A Nanobody on the Strand Face of Gar1: A Case Study in Molecular Recognition

The target is Gar1, a protein of the H/ACA RNA-protein complex, here from an archaeon of the TACK group; the chain shown may be one domain of it. Gar1 belongs to the machinery that converts selected uridines in RNA to pseudouridine. The binder is a nanobody, a single antibody domain that meets its target mainly through three loops, CDR1, CDR2 and CDR3. Residues are numbered sequentially along each chain as shown.

Target sequence: MKKLGIVLHKAKSGNIVVKGTEFFKPSLQVYDEKGKRVGFVIETFGPVASPYILVKPTTDRVRKLIGKTLYVKEVADSVEGKGN

Starting binder sequence: QVQLVESGGGLVQAGGSLRLSCAVSGRTSSDYLYGWFRQAPGKEREFVAGIDWSEGYPYVADSAKGRFTISRDNAKNSVYLQMDSLKPEDTALYYCAATNGDIVDLFRGRRGYDYWGQGTQVTVSS

The structures were modelled and the binding outcomes computed; plausible as they may be, they are predictions, and nothing here was measured.

The binder sat across a face of Gar1 built largely from strands. On one side lay target residues L8, H9, K10 and A11, leading into a loop with K12 and S13. On the other lay E43, F45, Y52 and L54, with G46 and P47 in a nearby loop. The surface thus offered positive charge at K12, one acid at E43, and a greasy, aromatic area around F45 and Y52.

In the starting design, binder D31 in CDR1 hydrogen-bonded to K12 through its backbone, and L33 packed against the same lysine. In CDR2, Y57 lay on L8 and H9, while Y59 hydrogen-bonded to H9 and packed on Y52. CDR3 did the most: N100 and G101 bonded to K12, D102 bonded to S13, I103 covered A11, V17 and F45, V104 covered E43, F45 and L54, and F107 rested on F45, G46 and Y52. Each trial below altered the best design so far, called the reference, and a variant became the new reference only if it was predicted to bind better.

Trial 1 made the mutation F107M in CDR3. The phenylalanine had packed its ring on target residues F45, G46 and Y52. Once F107M was made, the predicted interaction with the target was severely undermined, and the reference stayed as it was. The model gave no reliable placement for M107, so its contacts cannot be described. Methionine is greasy but has no aromatic ring, which may matter beside F45 and Y52.

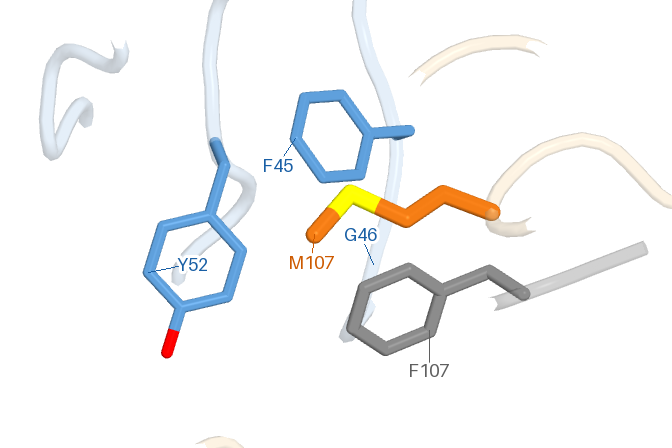
Close-up of F107M, laid onto the earlier design's pose, with the old side chain in gray, the new one in orange and target residues F45, G46 and Y52 in blue. Here and below, any dashes link polar atoms that lie close in one sampled model; the discussion ignores those that don't recur across predictions.

Trial 2 combined L33N in CDR1 with Y57F in CDR2. L33 had packed on K12, and Y57 on L8 and H9. The L33N/Y57F variant was predicted to bind the target more tightly than the reference, and it was carried forward. N33 kept only a marginal contact with K12, while F57 held the same packing on L8 and H9 without the tyrosine's hydroxyl. Binder residues D52 and I103 now also packed on H9, though D31 lost its backbone bond to K12. Phenylalanine's fully nonpolar ring may suit the greasy L8, but the two mutations were not separated.

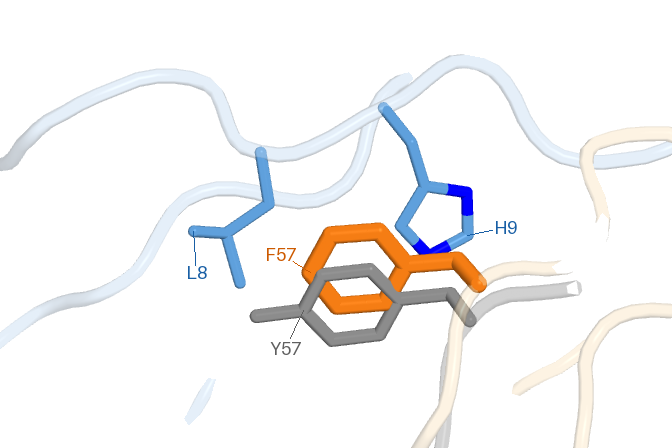
Close-up of Y57F, with target residues L8 and H9.

Trial 3 made D52Y in CDR2. In the new reference, D52 packed on H9. The binder carrying D52Y was predicted to match the reference in binding the target, and it was not carried forward. Y52 of the binder packed on H9 and A11, and its side chain bonded to the backbone of K12. D31 regained its backbone bond to K12, but I103 lost its packing on H9 and A11, and V104 its packing on L54. The gains near K12 may have been offset by these losses in CDR3.

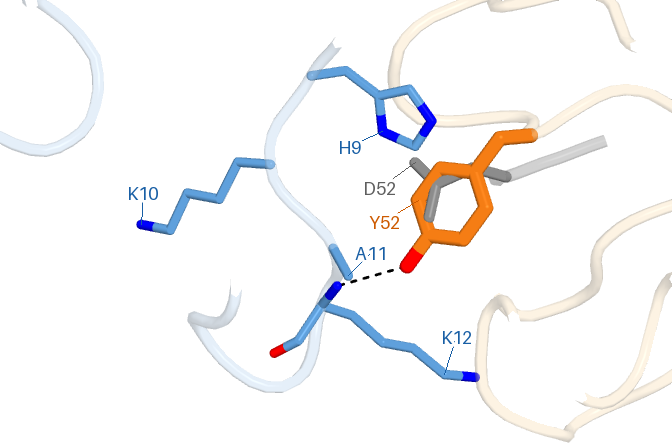
Close-up of D52Y, with target residues H9, K10, A11 and K12.

Trial 4 joined F57H in CDR2 to V104L in CDR3. F57 had packed on L8 and H9, and V104 on E43, F45 and L54. After F57H/V104L, the binder was predicted to show a large loss in affinity relative to the reference, which was retained. Neither new side chain could be placed with confidence. Histidine is more polar than phenylalanine and may sit less comfortably on L8, but this trial cannot say which mutation did the harm.

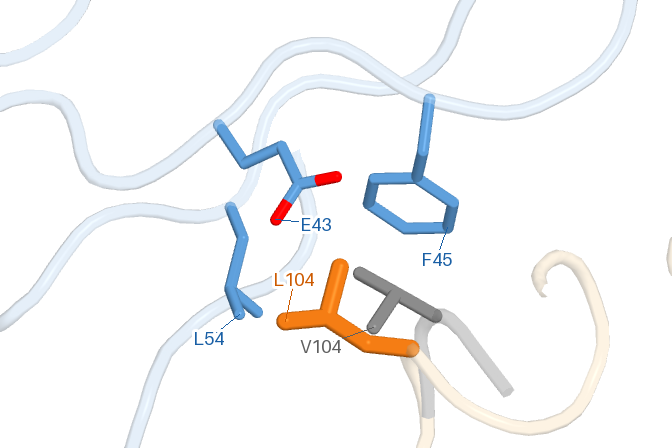
Close-up of V104L, with target residues E43, F45 and L54.

Trial 5 made E55D in CDR2, shortening an acidic side chain while keeping its charge. E55 had formed a salt bridge with target R63. Once E55D was made, the interaction with the target was predicted to be strengthened, and the variant became the reference. D55 gave up R63 and hydrogen-bonded to H9 instead. Around it, D31 regained its backbone bond to K12, S54 packed on K12 and Y59 packed on V17, while I103 lost its packing on H9 and V17. The shorter acid may simply be better matched to H9 than to the more distant arginine.

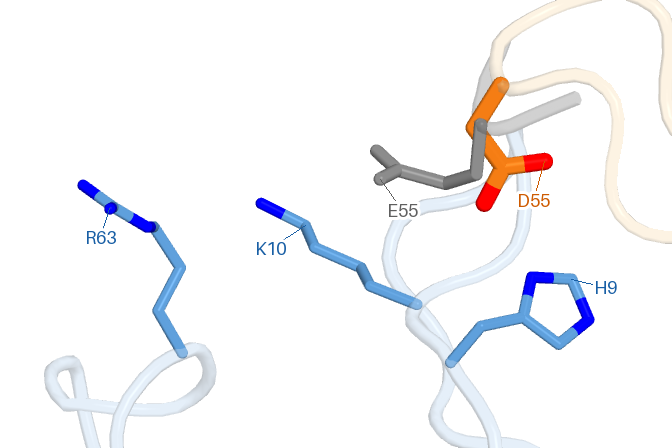
Close-up of E55D, with target residues H9, K10 and R63.

Trial 6 brought together S54W in CDR2 and N100E and V104I in CDR3. S54 had packed on K12 and V104 on E43, F45 and L54; N100, which had bonded to K12 in the starting design, no longer had a steady contact. The S54W/N100E/V104I variant was predicted to bind the target far less tightly than the reference, which was kept. None of the three new side chains had a dependable position. Tryptophan is much bulkier than serine and may have crowded the contact with K12, but the blame cannot be divided among the three.

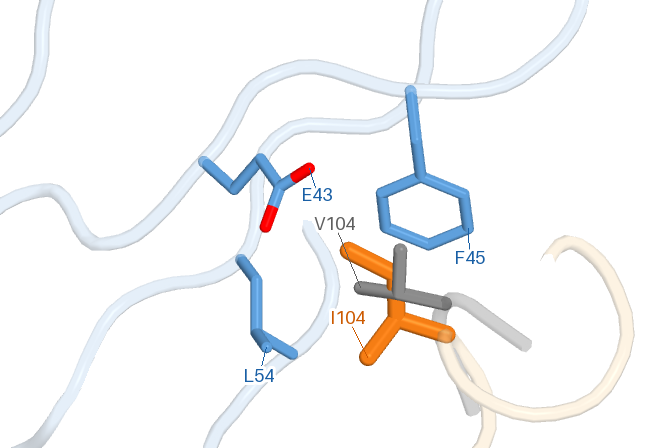
Close-up of V104I, with target residues E43, F45 and L54.

Trial 7 made V104S in CDR3. The valine had packed on E43, F45 and L54. The binder carrying V104S was predicted to outperform the reference in binding the target, and it replaced it. S104 hydrogen-bonded to E43 and still packed on E43 and F45. It gave up L54, which D102 now covered. A small polar side chain can satisfy the charged E43 in a way that valine cannot, which may account for the gain.

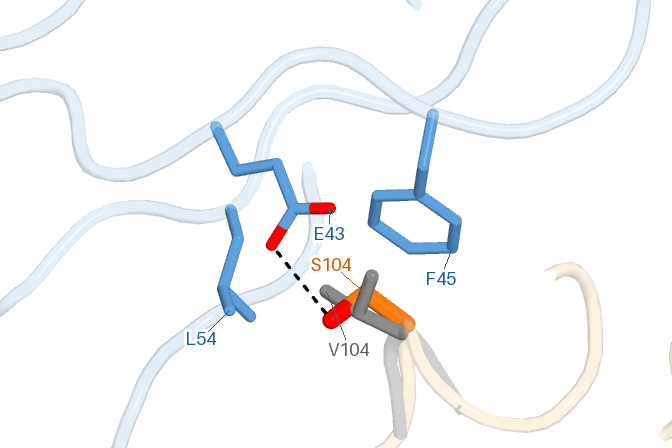
Close-up of V104S, with target residues E43, F45 and L54.

Trial 8 made F107Y in CDR3, adding a hydroxyl to the ring that packed on F45, G46 and Y52. After F107Y, the binder was predicted to show a large loss in affinity relative to the reference, and the mutation was set aside. Y107 had no trustworthy pose, so the contacts do not explain the loss. One possibility is that the loop, as it then stood, could not accommodate the extra polar group.

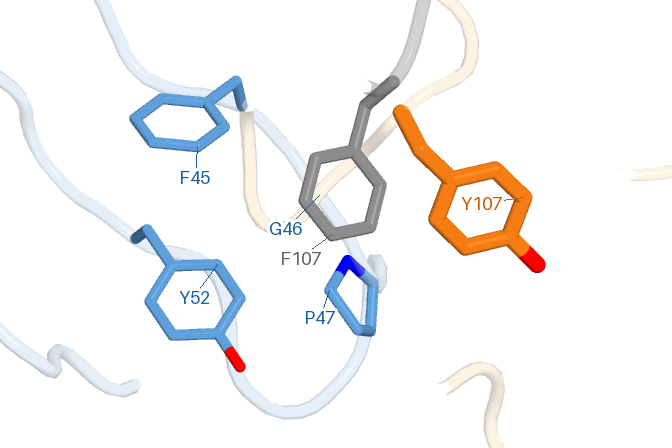
Close-up of F107Y, laid onto the earlier design's pose, with target residues F45, G46, P47 and Y52.

Trial 9 made S104L in CDR3. S104 had bonded to E43 and packed on E43 and F45. Once S104L was made, the predicted interaction with the target was heavily undermined, and the reference stood. L104 packed on E43, F45 and L54, and I103 also reached L54, while D102 left it. Greasy contact was therefore not lacking; what disappeared was the hydrogen bond to E43, a likely reason for the loss.

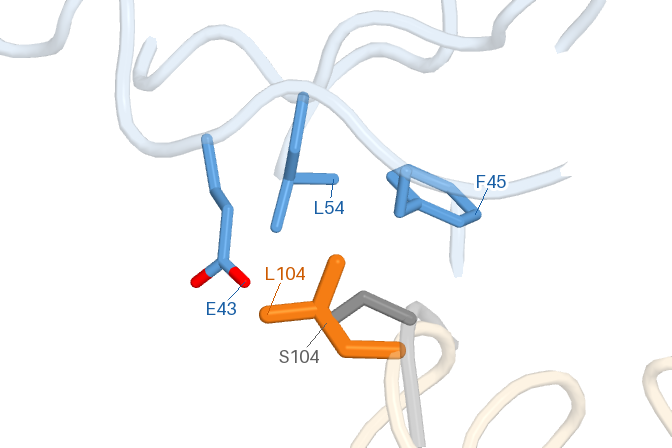
Close-up of S104L, with target residues E43, F45 and L54.

Trial 10 made S104L again, now with R110H, also in CDR3. S104 had its bond to E43, whereas R110 had no steady contact with the target. The S104L/R110H variant was predicted to bind the target far less tightly than the reference, which was unchanged. L104 again packed on E43, F45 and L54 without the hydrogen bond, and H110 still touched nothing steadily. S30 gained a backbone bond to K12, but D102 lost its bonds to S13 and N15. Since S104L alone had been predicted to do great harm, it probably contributed here, and R110H did not rescue it.

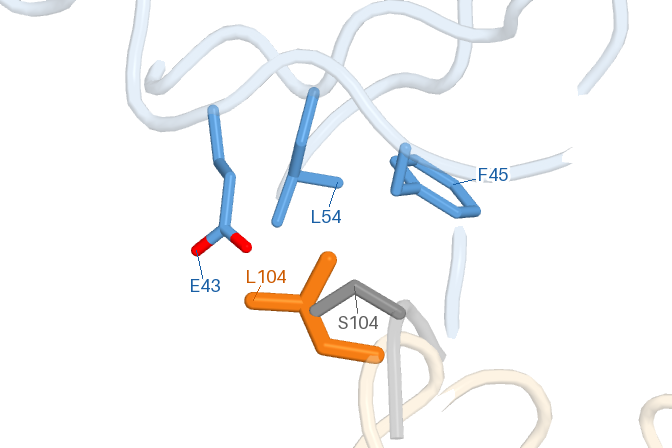
Close-up of S104L in the variant that also carried R110H, with target residues E43, F45 and L54.

Trial 11 combined S30T in CDR1, D55E in CDR2 and D102V in CDR3. S30 had only grazed K12, D55 had bonded to H9, and D102 had bonded to S13 and N15 while packing on L54. The binder carrying S30T/D55E/D102V was predicted to underperform the reference, and it was not adopted. T30 changed little, E55 returned to its salt bridge with R63, and V102 had no steady contact, although I103 moved onto L54. Valine's side chain cannot hydrogen-bond to S13 or N15, a plausible part of the loss, though the three mutations were not separated.

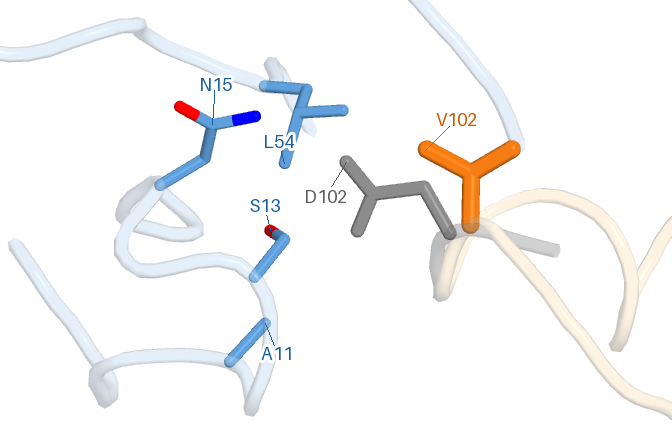
Close-up of D102V, with target residues A11, S13, N15 and L54.

Trial 12 made D52H in CDR2. D52 had packed on H9, and its side chain had bonded to the backbone of K12. After D52H, the binder was predicted to show parity in affinity with the reference, which was kept. H52 preserved both contacts and added packing on A11 and K12. D31 exchanged its backbone bond to K12 for a salt bridge, and S54 lost its packing there. Histidine can also hydrogen-bond, which may be why the exchange cost little.

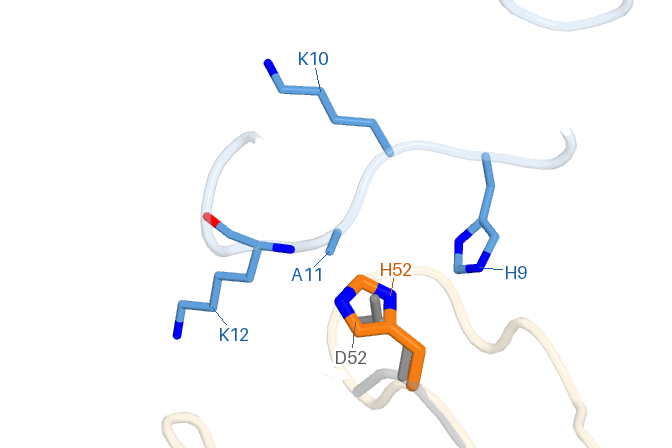
Close-up of D52H, with target residues H9, K10, A11 and K12.

Trial 13 changed three CDR2 positions with D52I, D55M and Y59W. D52 and D55 had made polar contacts with K12 and H9, and Y59 had bonded to H9 while packing on H9, V17 and Y52. Once D52I/D55M/Y59W was made, the predicted interaction with the target was severely undermined, and the reference remained. No new side chain was placed reliably. Replacing two acids with greasy side chains may have removed favorable polar contacts, but no single mutation can be blamed.

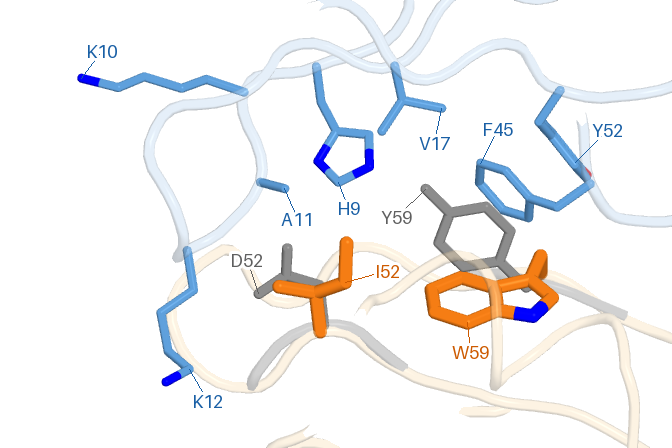
Close-up of Y59W and D52I, laid onto the earlier design's pose, with target residues H9, K10, A11, K12, V17, F45 and Y52.

Trial 14 returned to D52Y, now in a reference carrying D55 and S104. D52 had packed on H9 and bonded to the backbone of K12. The D52Y variant was predicted to bind the target far less tightly than the reference, so D52 stayed. The tyrosine kept both contacts and added packing on A11 and K12, but S54 lost K12 and D102 lost L54. These modest shifts do not readily explain so large a loss; the surroundings evidently mattered, since the same mutation had been predicted neutral earlier.

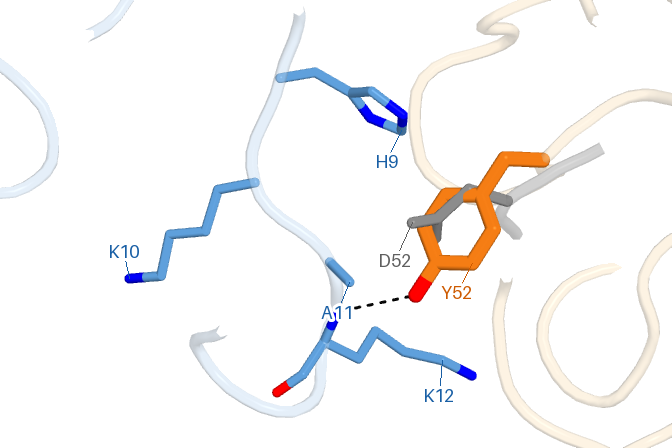
Close-up of D52Y, with target residues H9, K10, A11 and K12.

Trial 15 combined S54T and Y59K in CDR2 with D102Q in CDR3. S54 had packed on K12, Y59 had bonded to H9 and packed on H9, V17 and Y52, and D102 had bonded to S13 and N15 while covering L54. The binder carrying S54T/Y59K/D102Q was predicted to underperform the reference by a wide margin, and it was dropped. The new side chains had no settled positions. Lysine lacks the ring that Y59 laid against the target, a possible but unproven cause.

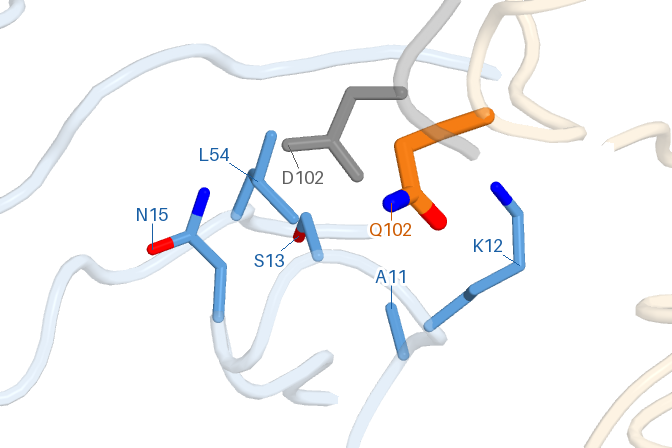
Close-up of D102Q, laid onto the earlier design's pose, with target residues A11, K12, S13, N15 and L54.

Trial 16 joined S30N in CDR1, Y59F in CDR2 and S104L in CDR3. S30 had barely met K12, Y59 had both bonded to H9 and packed around it, and S104 had bonded to E43. After S30N/Y59F/S104L, the binder was predicted to show a large loss in affinity relative to the reference, which was left in place. No reliable contacts emerged for the new residues. S104L had already been predicted harmful alone and may have dominated; F59 also lacks the hydroxyl needed for a side-chain bond to H9.

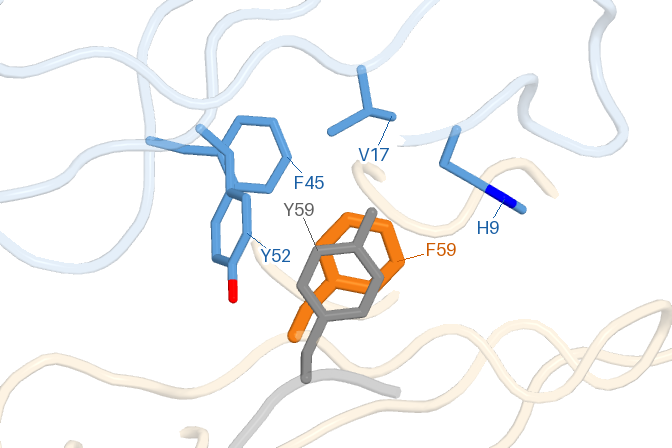
Close-up of Y59F, with target residues H9, V17, F45 and Y52.

Trial 17 made three CDR3 mutations, I103V, D105A and F107Y. I103 had packed on A11, D105 had no steady contact, and F107 had packed on F45, G46 and Y52. Once I103V/D105A/F107Y was made, the interaction with the target was predicted to be strengthened, and the variant became the reference. V103 packed on A11 and F45, and Y107 kept its predecessor's contacts while adding P47. A105 still touched nothing steadily, and Y59 gained packing on F45. Because F107Y alone had been predicted to fail in the same reference, one or both companion mutations probably made the tyrosine acceptable, perhaps through the smaller side chains they introduced.

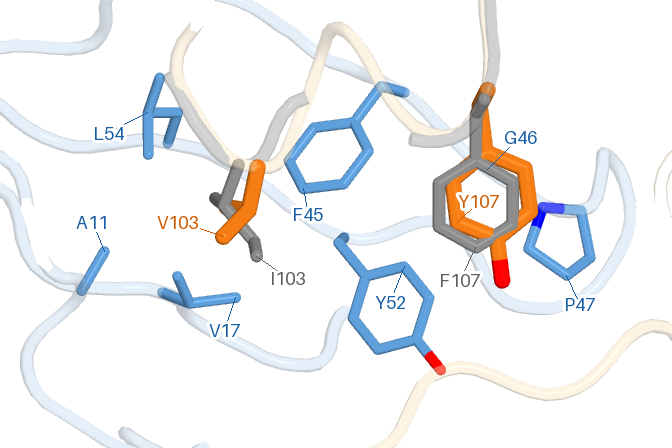
Close-up of F107Y and I103V, with target residues A11, V17, F45, G46, P47, Y52 and L54.

That variant was the overall best, and it was predicted to bind far better than the starting design. It carried L33N, E55D, Y57F, I103V, V104S, D105A and F107Y.

Final binder sequence: QVQLVESGGGLVQAGGSLRLSCAVSGRTSSDYNYGWFRQAPGKEREFVAGIDWSDGFPYVADSAKGRFTISRDNAKNSVYLQMDSLKPEDTALYYCAATNGDVSALYRGRRGYDYWGQGTQVTVSS

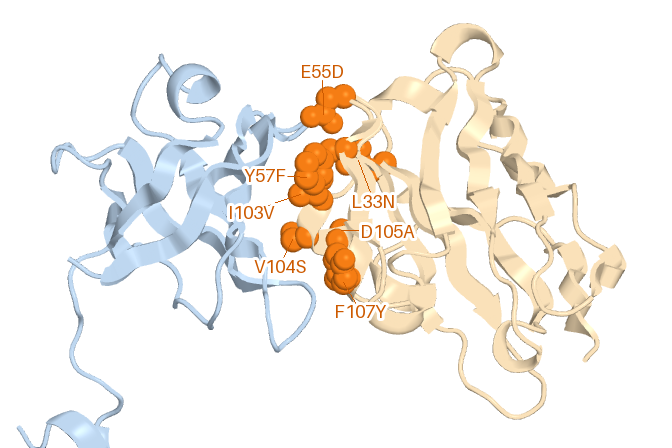
The whole final complex, with the target in pale blue, the binder in pale orange, and the side chains that differ from the starting design as orange spheres.

What this target wants, as far as the predictions show, is a binder that matches polar groups to its edges and aromatic rings to its center. Near K12 and H9, they favor D31 bonding through its backbone, D52, and a short acid at 55, where aspartate surpassed glutamate. Histidine at 52 was an equal alternative; tyrosine there was neutral in one setting and very poor in another. Serine at 54 packed on K12, and both larger replacements failed, though only in combinations.

Position 57 favors a greasy ring over L8 and H9, with phenylalanine in the best design and histidine doubtful. Y59 bonds to H9 and packs on F45 and Y52; tryptophan, lysine and phenylalanine all appeared in failed variants, but never alone. D102 serves S13, N15 and L54, and its replacements by valine and glutamine likewise fared badly only in company.

At 104, beside E43 and F45, the clearest lesson is to choose a small polar side chain and avoid leucine. At 107, an aromatic ring is favored over F45, G46 and Y52: methionine was predicted to be far worse, and tyrosine succeeded only alongside V103 and A105. R108 completes the final interface with a salt bridge to E43, while K65 lies near the like-charged K19 of the target, a reminder not to add positive charge there. Above all, the predictions favor judging a side chain by its partners and its neighbors in the loop, not by how much surface it covers.